Substitutions in a Minibinder Against Bacterial Adenylate Cyclase

The target is a bacterial adenylate cyclase.

Target sequence: MKKFNQIAEFGKRLMAMDAMENVLELIAQEAKNLVDADRCSIFIVDSEEEILWTKLSDGIGRIVIGLDSGIVGKTYKAKEPQIVNNPYENEHFLPNIDKKSGYTTKNMITVPIFDSKRNVMGVVQLLNKKRFDFNNEDLELLTFFANYVSGSLELVILNEKA

Starting binder sequence: GAYETVMAARDILRAKGYELPVPDNRDWSPEELGRLVHNMDDAAALVSDDREAAIRVVKLARKLEKILDAAQ

Modelled complex:
């Protein structure tokens, strides 16, 4: 109840925004607050180059990966969220991202963002829940949030391509 | 072929100061090829500050994956 009211108030702030970088920053910060995560990255699909790339990331810089690479790529391909509480034991995890940034990923949740045609246009990645591991309540909340912000994100992506 | 694809990725990564582990035998098993594909995908993250180089490494990984798939 409290989390859905938080999302509703966020929506009013999101509708007041017209700059892409402000929209992405607001989305990332709210996602972190909703599930109490340390970092958030938003990967955007580039269909032409067949890559996923970070449009916004906390502390890891720009990351480019193939559409089916890593945990993010698994989310893209399966069109389903992923909870990974032991990333270094997961065959899809890409450890060089951590090595490059000096960060240690302890747990991760990734959620697809669908465009108006039901294609995956992006993936929200949250890292290191501050207390406990990510769980199904986090997954449901982030899925609702991703659908809630999807229209604004699609508009921002389309305007940037223009 | 597979060898040329892996060496092209190695050369791109080497130019950025990174070394791609490549088995010395040149007659790679399907398991070794699969591991090379994964390692090339992971290595693209290391050079992602150069978007063009990262995309080239990703495309080479996809080419190697197609070679592996065709051989099975």
């Amino acid at each position: 109840m409290k989390k859905f009211n938080q999302i509703a108030e966020f929506g009013k702030r999101l509708m007041a925004m017209d700059a892409m970088e402000n929209v992405l920053e607001l989305i990332a910060q709210e996602a972190k607050n909703l599930v109490d995560a340390d970092r958030c990255s938003i990967f955007i699909v580039d269909s032409e180059e067949e890559i996923l790339w970070t449009k916004l990331s906390d502390g890891i810089g720009r990351i480019v990966i193939g559409l089916d690479s890593g945990i993010v790529g698994k989310t893209y391909k399966a069109k389903e969220p992923q909870i990974v509480n032991n990333p270094y034991e997961n065959e899809h995890f890409l450890p060089n991202i951590d090595k490059k940034s000096g960060y240690t990923t302890k747990n991760m949740i990734t959620v697809p963002i669908f465009d108006s045609k039901r294609n995956v246009m992006g993936v929200v990645q949250l890292l290191n829940k501050k207390r406990f591991d990510f769980n199904n309540e986090d997954l449901e909340l982030l899925t609702f949030f991703a659908n809630y912000v999807s229209g604004s994100l699609e508009l921002v992506i389309l305007n940037e391509k223009a | 072929g597979a060898y040329e694809t892996v060496m092209a990725a190695r050369d791109i990564l080497r130019a950025k100061g990174y070394e791609l582990p490549v088995p010395d035998n040149r007659d790679w098993s399907p398991e070794e090829l699969g591991r090379l594909v994964h390692n090339m995908d992971d290595a693209a993250a290391l050079v992602s500050d150069d978007r063009e180089a990262a995309i080239r490494v990703v495309k080479l990984a996809r080419k190697l994956e197609k070679i592996l798939d065709a051989a099975q």

Every structure and outcome here reflects a computed prediction of the interface, not a laboratory measurement.

1. The substitution A45T, in helix 2 of the binder, is predicted to boost binding greatly over the starting design. Alanine rests against target I97, and its backbone forms a hydrogen bond to target K100. Threonine keeps the I97 contact, though not that bond. Nearby, binder H38 gains hydrogen bonds to the backbone of target E91 and F93 and settles against target H92. The slightly larger side chain may seat the helix so that the histidine reaches this target loop. The variant becomes the incumbent, the best design so far and the basis for further substitutions.

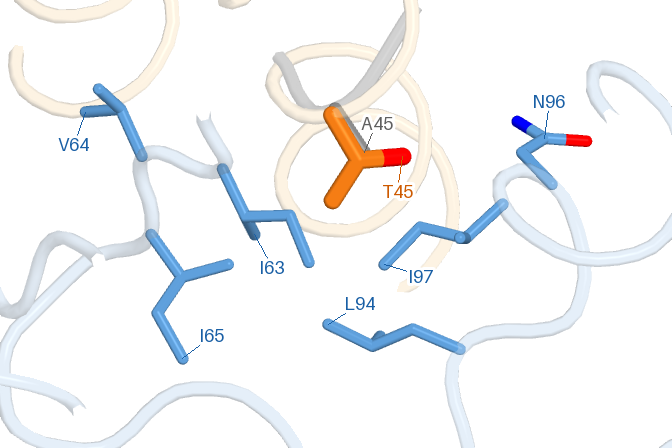
A45T among target I63, V64, I65, L94, N96 and I97, with the old side chain in gray, the new one in orange and target residues in blue. Throughout, dashed lines are the polar contacts of just the one model drawn; some don't hold up in repeat predictions, and the text doesn't count them.

2. With S48F, in the loop after binder helix 2, predicted affinity falls. Serine lies against target I63 and V64 and hydrogen bonds to the V64 backbone. Phenylalanine instead meets target L56 and makes a backbone-to-backbone bond with target R62. Among other shifts, binder L46 loses its bond to target K100, and binder R51 comes close to the like charge of target R62. A small polar residue probably fits against this strand in a way that a bulky ring cannot. The incumbent keeps S48.

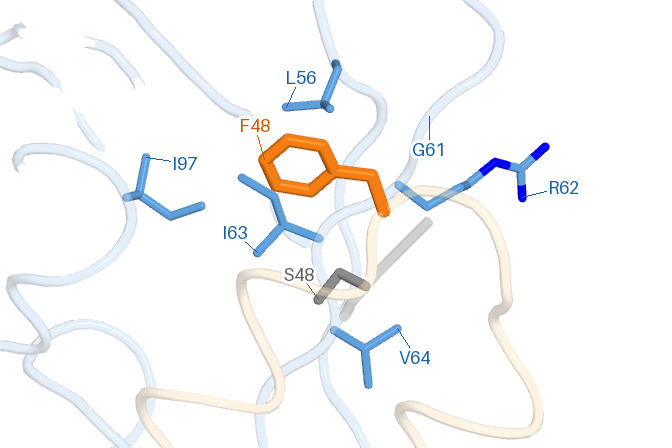
S48F shown with target L56, G61, R62, I63, V64 and I97.

3. The variant carrying L60Q, in helix 3, is expected to be a stronger binder than the incumbent. Neither leucine nor glutamine makes a persistent contact with the target, so the contacts do not explain the gain. An indirect effect on how the binder's helices sit together is possible. L60Q is carried forward alongside A45T.

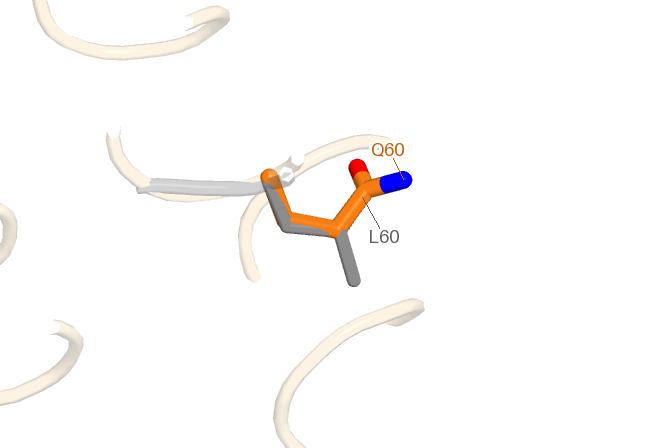
L60Q on the binder, with no target residue near enough to be drawn.

4. R62Y, also in binder helix 3, is predicted to diminish binding sharply. In this incumbent the arginine only grazes target G66 and S69, and the tyrosine makes similarly faint contact with target E50 and D68. Elsewhere, binder H38 loses its hydrogen bond to the backbone of target F93. That distant loss may contribute, but the local contacts do little to account for so large a fall. The substitution is set aside.

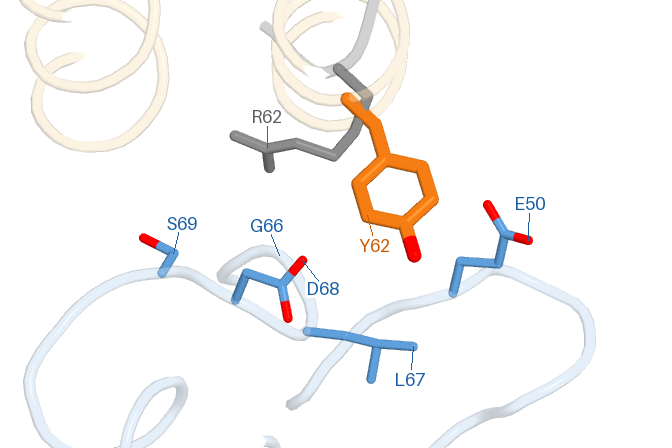
Binder R62Y beside target E50, G66, L67, D68 and S69.

5. Predicted affinity falls steeply with R51P, early in binder helix 3. Arginine forms a salt bridge with target D46, whereas proline lies against target R62. Proline has neither the charge nor the reach to pair with the aspartate, and loss of that pairing is the likely cost. Its ring also constrains the backbone, so this variant alone cannot separate the two effects. The incumbent stands.

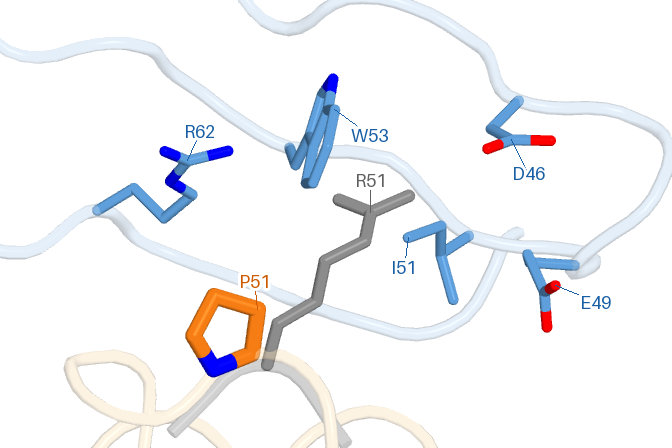
R51P with target D46, E49, I51, W53 and R62.

6. Introducing D42Y into helix 2 gives what is expected to be a much weaker binder. Aspartate nestles against target L94, P95 and N96, hydrogen bonding to both the backbone and the side chain of N96. A short carboxylate is well suited to the start of a helix, where backbone NH groups lack partners. The tyrosine cannot be placed reliably, so its contacts are unknown, but it presumably fails to reproduce this compact polar fit. Binder D42 stays.

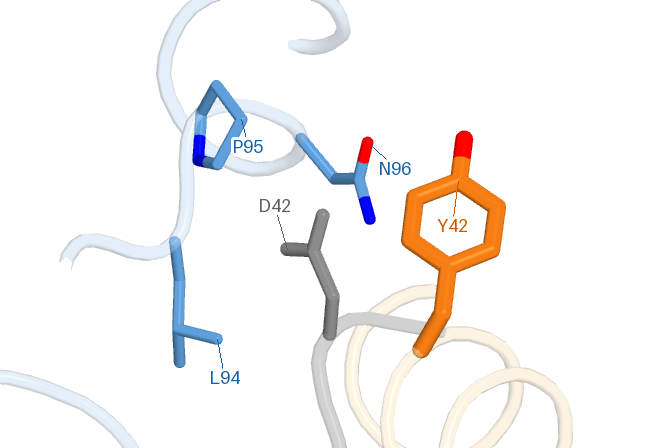
D42Y next to target L94, P95 and N96.

7. R51S, in binder helix 3, is predicted to diminish binding greatly. The salt bridge to target D46 disappears, and the short serine only brushes target R62 and V64. Serine lacks the backbone constraint of proline, yet it too carries a large penalty. This points to the missing long, positively charged side chain as the shared cause, and the arginine is retained.

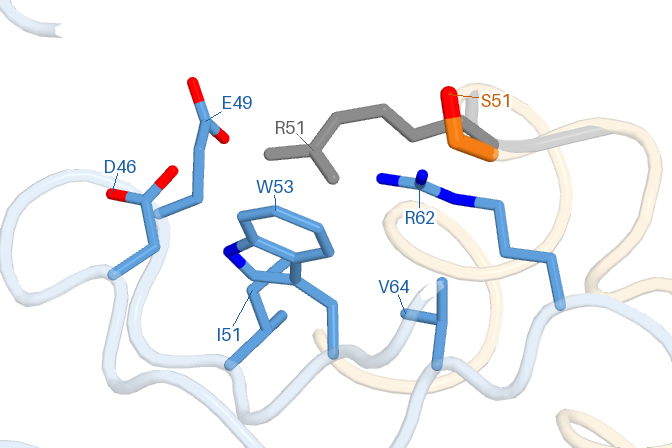
R51S with target D46, E49, I51, W53, R62 and V64.

8. With A54P, about a turn further along binder helix 3, predicted affinity falls by a wide margin. Proline touches target V64 just as alanine does. The losses occur among its neighbors: binder R51 gives up its salt bridge with target D46, and binder I55 its contact with target E49. Proline cannot donate a helical backbone hydrogen bond, so it plausibly distorts the segment that presents both residues. The incumbent keeps A54.

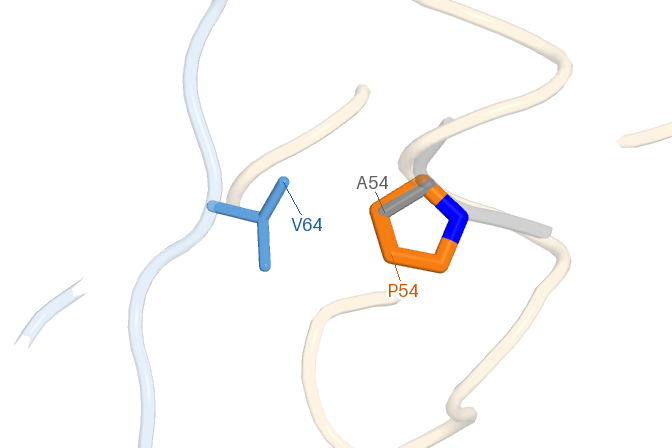
A54P beside target V64.

9. The R51I variant, altered in helix 3, is expected to be a far weaker binder. The incumbent's arginine pairs with target D46, but the prediction offers no dependable placement for isoleucine. No new contacts can therefore be interpreted. The result is consistent with the inference that hydrophobic bulk cannot stand in for a polar partner to the aspartate, and the variant is dropped.

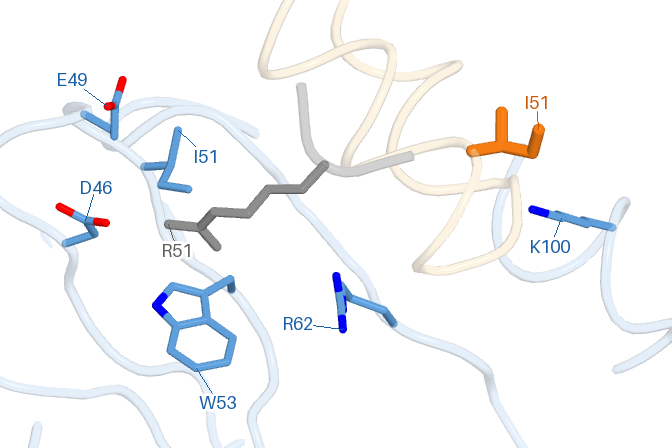
R51I laid onto the incumbent's pose, with target D46, E49, I51, W53, R62 and K100.

10. H38N, in binder helix 2, is predicted to diminish binding severely. Histidine hydrogen bonds to the backbone of target E91 and F93 and leans on target H92. Asparagine makes only glancing contact with target E91 and L94. Although an amide can both donate and accept hydrogen bonds, it seems to lack the reach and shape that let the imidazole ring engage this loop. H38 remains in the incumbent.

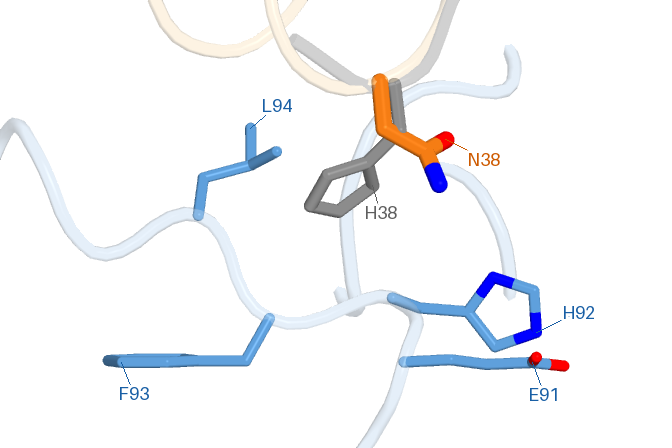
H38N alongside target E91, H92, F93 and L94.

11. Predicted affinity falls with R51Y in binder helix 3. Tyrosine replaces the salt bridge to target D46 with a hydrogen bond and lays its ring against target I51, W53 and V64. These interactions may explain why the penalty is milder than for proline, serine or isoleucine. Even with the added packing, a neutral donor appears to be an incomplete substitute for a positive charge. The incumbent is unchanged.

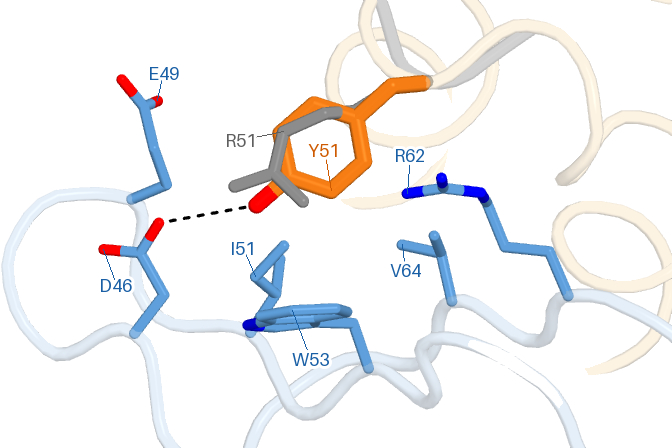
R51Y among target D46, E49, I51, W53, R62 and V64.

12. D41Q, in binder helix 2, is predicted to boost binding. Aspartate touches target S69 and hydrogen bonds to it, while glutamine keeps the contact without the bond. Elsewhere, binder R62 now lies against target E50 and bonds to its backbone, and binder H38 moves its packing from target H92 to L94. Removing a negative charge near target D68 may ease repulsion and let the binder settle differently, outweighing the lost bond. The incumbent becomes A45T + L60Q + D41Q.

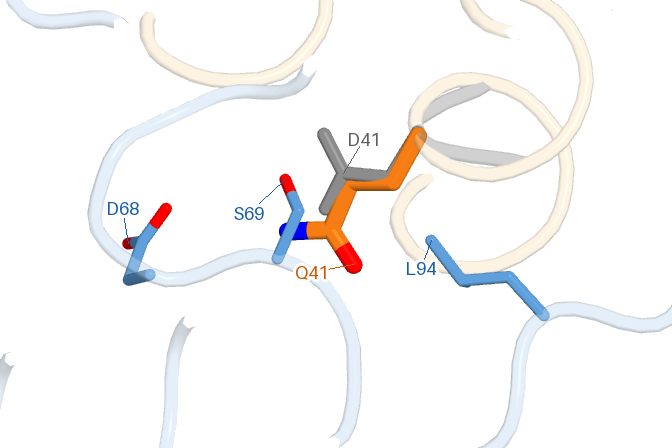
D41Q with target D68, S69 and L94.

13. V58I, in binder helix 3, leaves predicted affinity about the same. Valine sits against target I65 and G66, and isoleucine extends that contact to target V64. Binder H38 meanwhile loses touch with target L94. This patch of strand seems to accept either branched hydrophobic residue, with no net reward for the extra carbon. The incumbent retains V58.

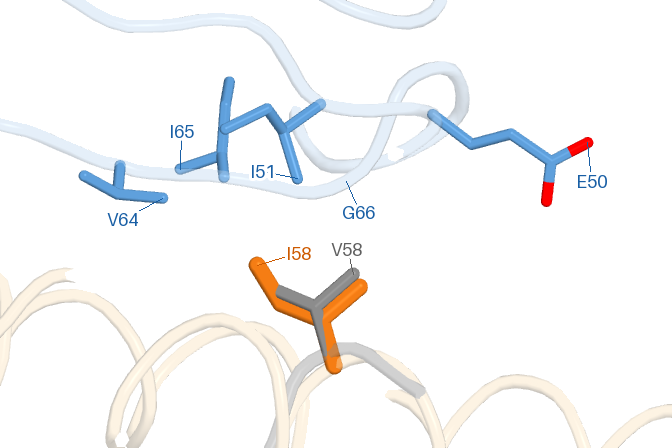
V58I near target E50, I51, V64, I65 and G66.

14. R62Y, now made in helix 3 of the incumbent that carries Q41, is expected to bind about as well as that incumbent. Arginine contacts target E50 through packing, a salt bridge and a hydrogen bond to its backbone. Tyrosine loses the salt bridge but bonds to the backbone of target E50 and L67 and rests against E50 and G66. Binder Q41 also gains a hydrogen bond to target D68. These interactions may offset the lost charge pair. The contrast with variant 4 shows that the effect of a substitution can depend on the sequence around it. Binder R62 is kept.

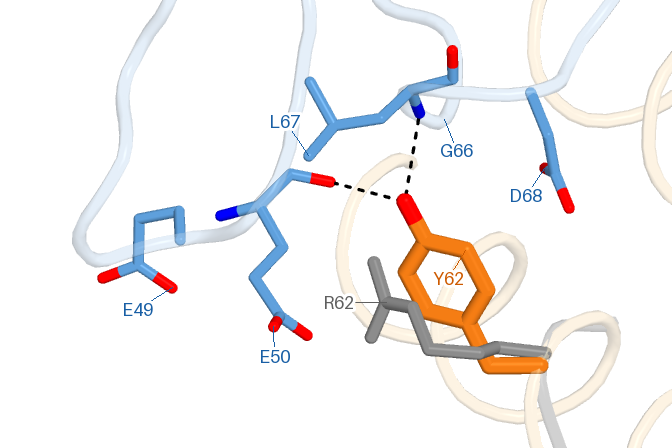
Binder R62Y beside target E49, E50, G66, L67 and D68.

15. With D42E in binder helix 2, predicted affinity falls sharply. Glutamate still touches target L94, P95 and N96, but it makes none of the aspartate's hydrogen bonds to N96. Binder H38 also loses its bonds to the backbone of target E91 and F93, along with its L94 contact. Because the charge is unchanged, geometry is the likely cause: an extra methylene may misplace the carboxylate and disturb the neighboring histidine. The aspartate stays.

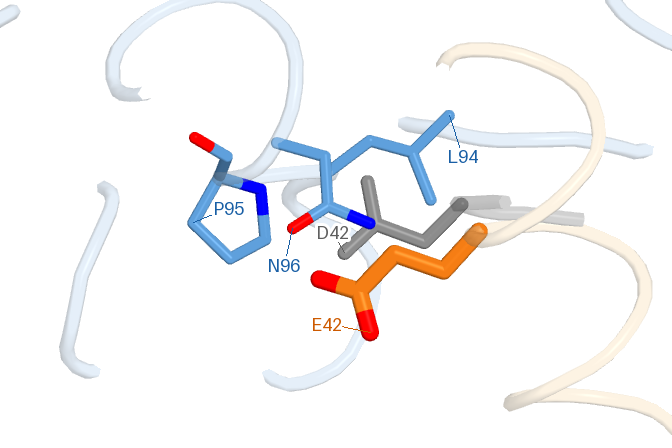
D42E next to target L94, P95 and N96.

16. L13V, in binder helix 1, is predicted to have little effect on binding. Neither side chain has any lasting contact with the target. Shortening this hydrophobic residue apparently leaves the binding surface undisturbed, and the substitution is not carried forward.

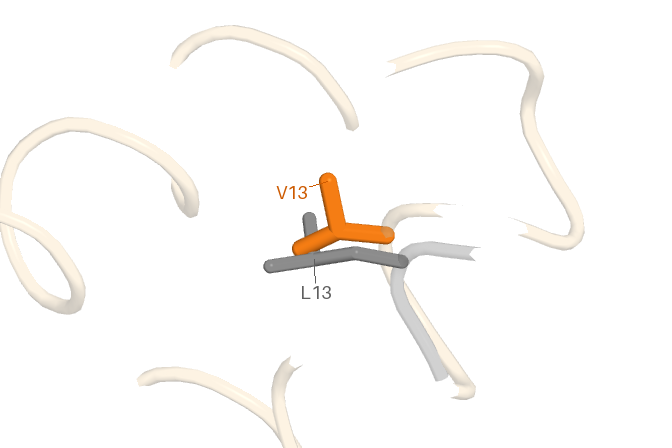
L13V on the binder, with no target residue close enough to appear.

17. Predicted affinity holds roughly steady with Y18F, in the loop after binder helix 1. Tyrosine only skims target K100, and phenylalanine has no regular target partner. Binder H38 shifts its packing from target L94 to H92. The tyrosine hydroxyl thus seems to add little to the interface, and with nothing gained by removing it, the incumbent keeps Y18.

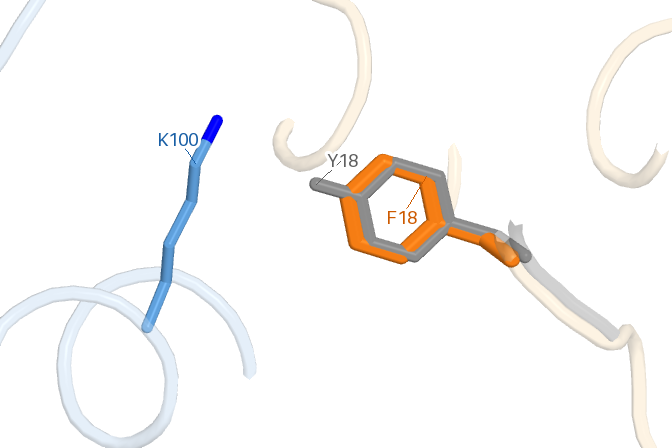
Y18F shown with target K100.

18. The R62N variant, altered in helix 3, is expected to be about as strong a binder as the incumbent. Asparagine gives up the arginine's salt bridge and hydrogen bond with target E50, leaving marginal contact with target E50 and D68. Binder H38 gains contact with target H92. Together with variant 14, this suggests that the E50 salt bridge is dispensable in this background. The incumbent stands.

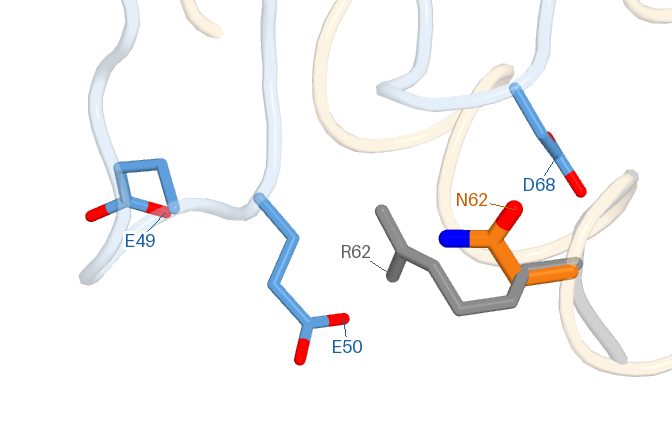
Binder R62N beside target E49, E50 and D68.

The best design of the series is A45T + L60Q + D41Q. It is expected to be a far stronger binder than the starting design, and its interface is predicted with confidence.

Final binder sequence: GAYETVMAARDILRAKGYELPVPDNRDWSPEELGRLVHNMQDAATLVSDDREAAIRVVKQARKLEKILDAAQ

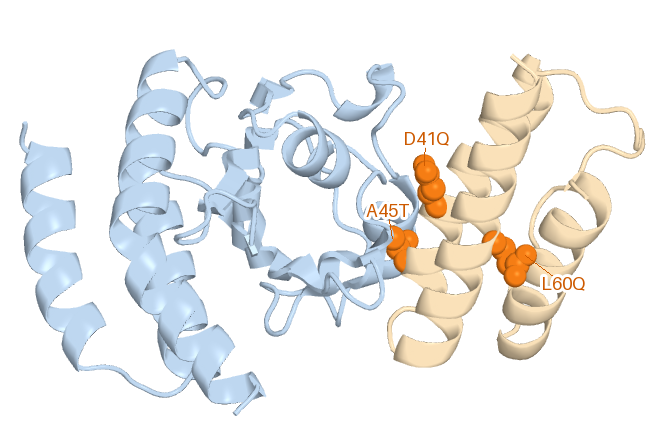
The whole final complex, with the target in pale blue, the binder in pale orange and the side chains changed by A45T + L60Q + D41Q as orange spheres.

The predictions favor a binder that meets this target with precisely sized polar side chains on helices 2 and 3. On helix 2, they favor histidine at 38 to bond with the backbone of target E91 and F93, and aspartate at 42 to bond with target N96. Threonine is preferred to alanine at 45, against target I97, and neutral glutamine to aspartate at 41, beside target S69. In the following loop, a small serine at 48 suits the target strand at V64.

On helix 3, the predictions favor arginine at 51 to pair with target D46, with alanine at 54 and valine or isoleucine at 58 lying along target V64 to G66. Glutamine is preferred to leucine at 60, for reasons the contacts do not reveal. Binder position 62 accepts tyrosine or asparagine when Q41 is present, although tyrosine is costly alongside D41, and positions 13 and 18 tolerate the conservative changes tried. The predictions argue against proline at 51 or 54, a bulky ring at 42 or 48, and loss of the positive charge at 51. They also disfavor H38N and D42E, which preserve polarity or charge but appear to put the bonding groups in the wrong place.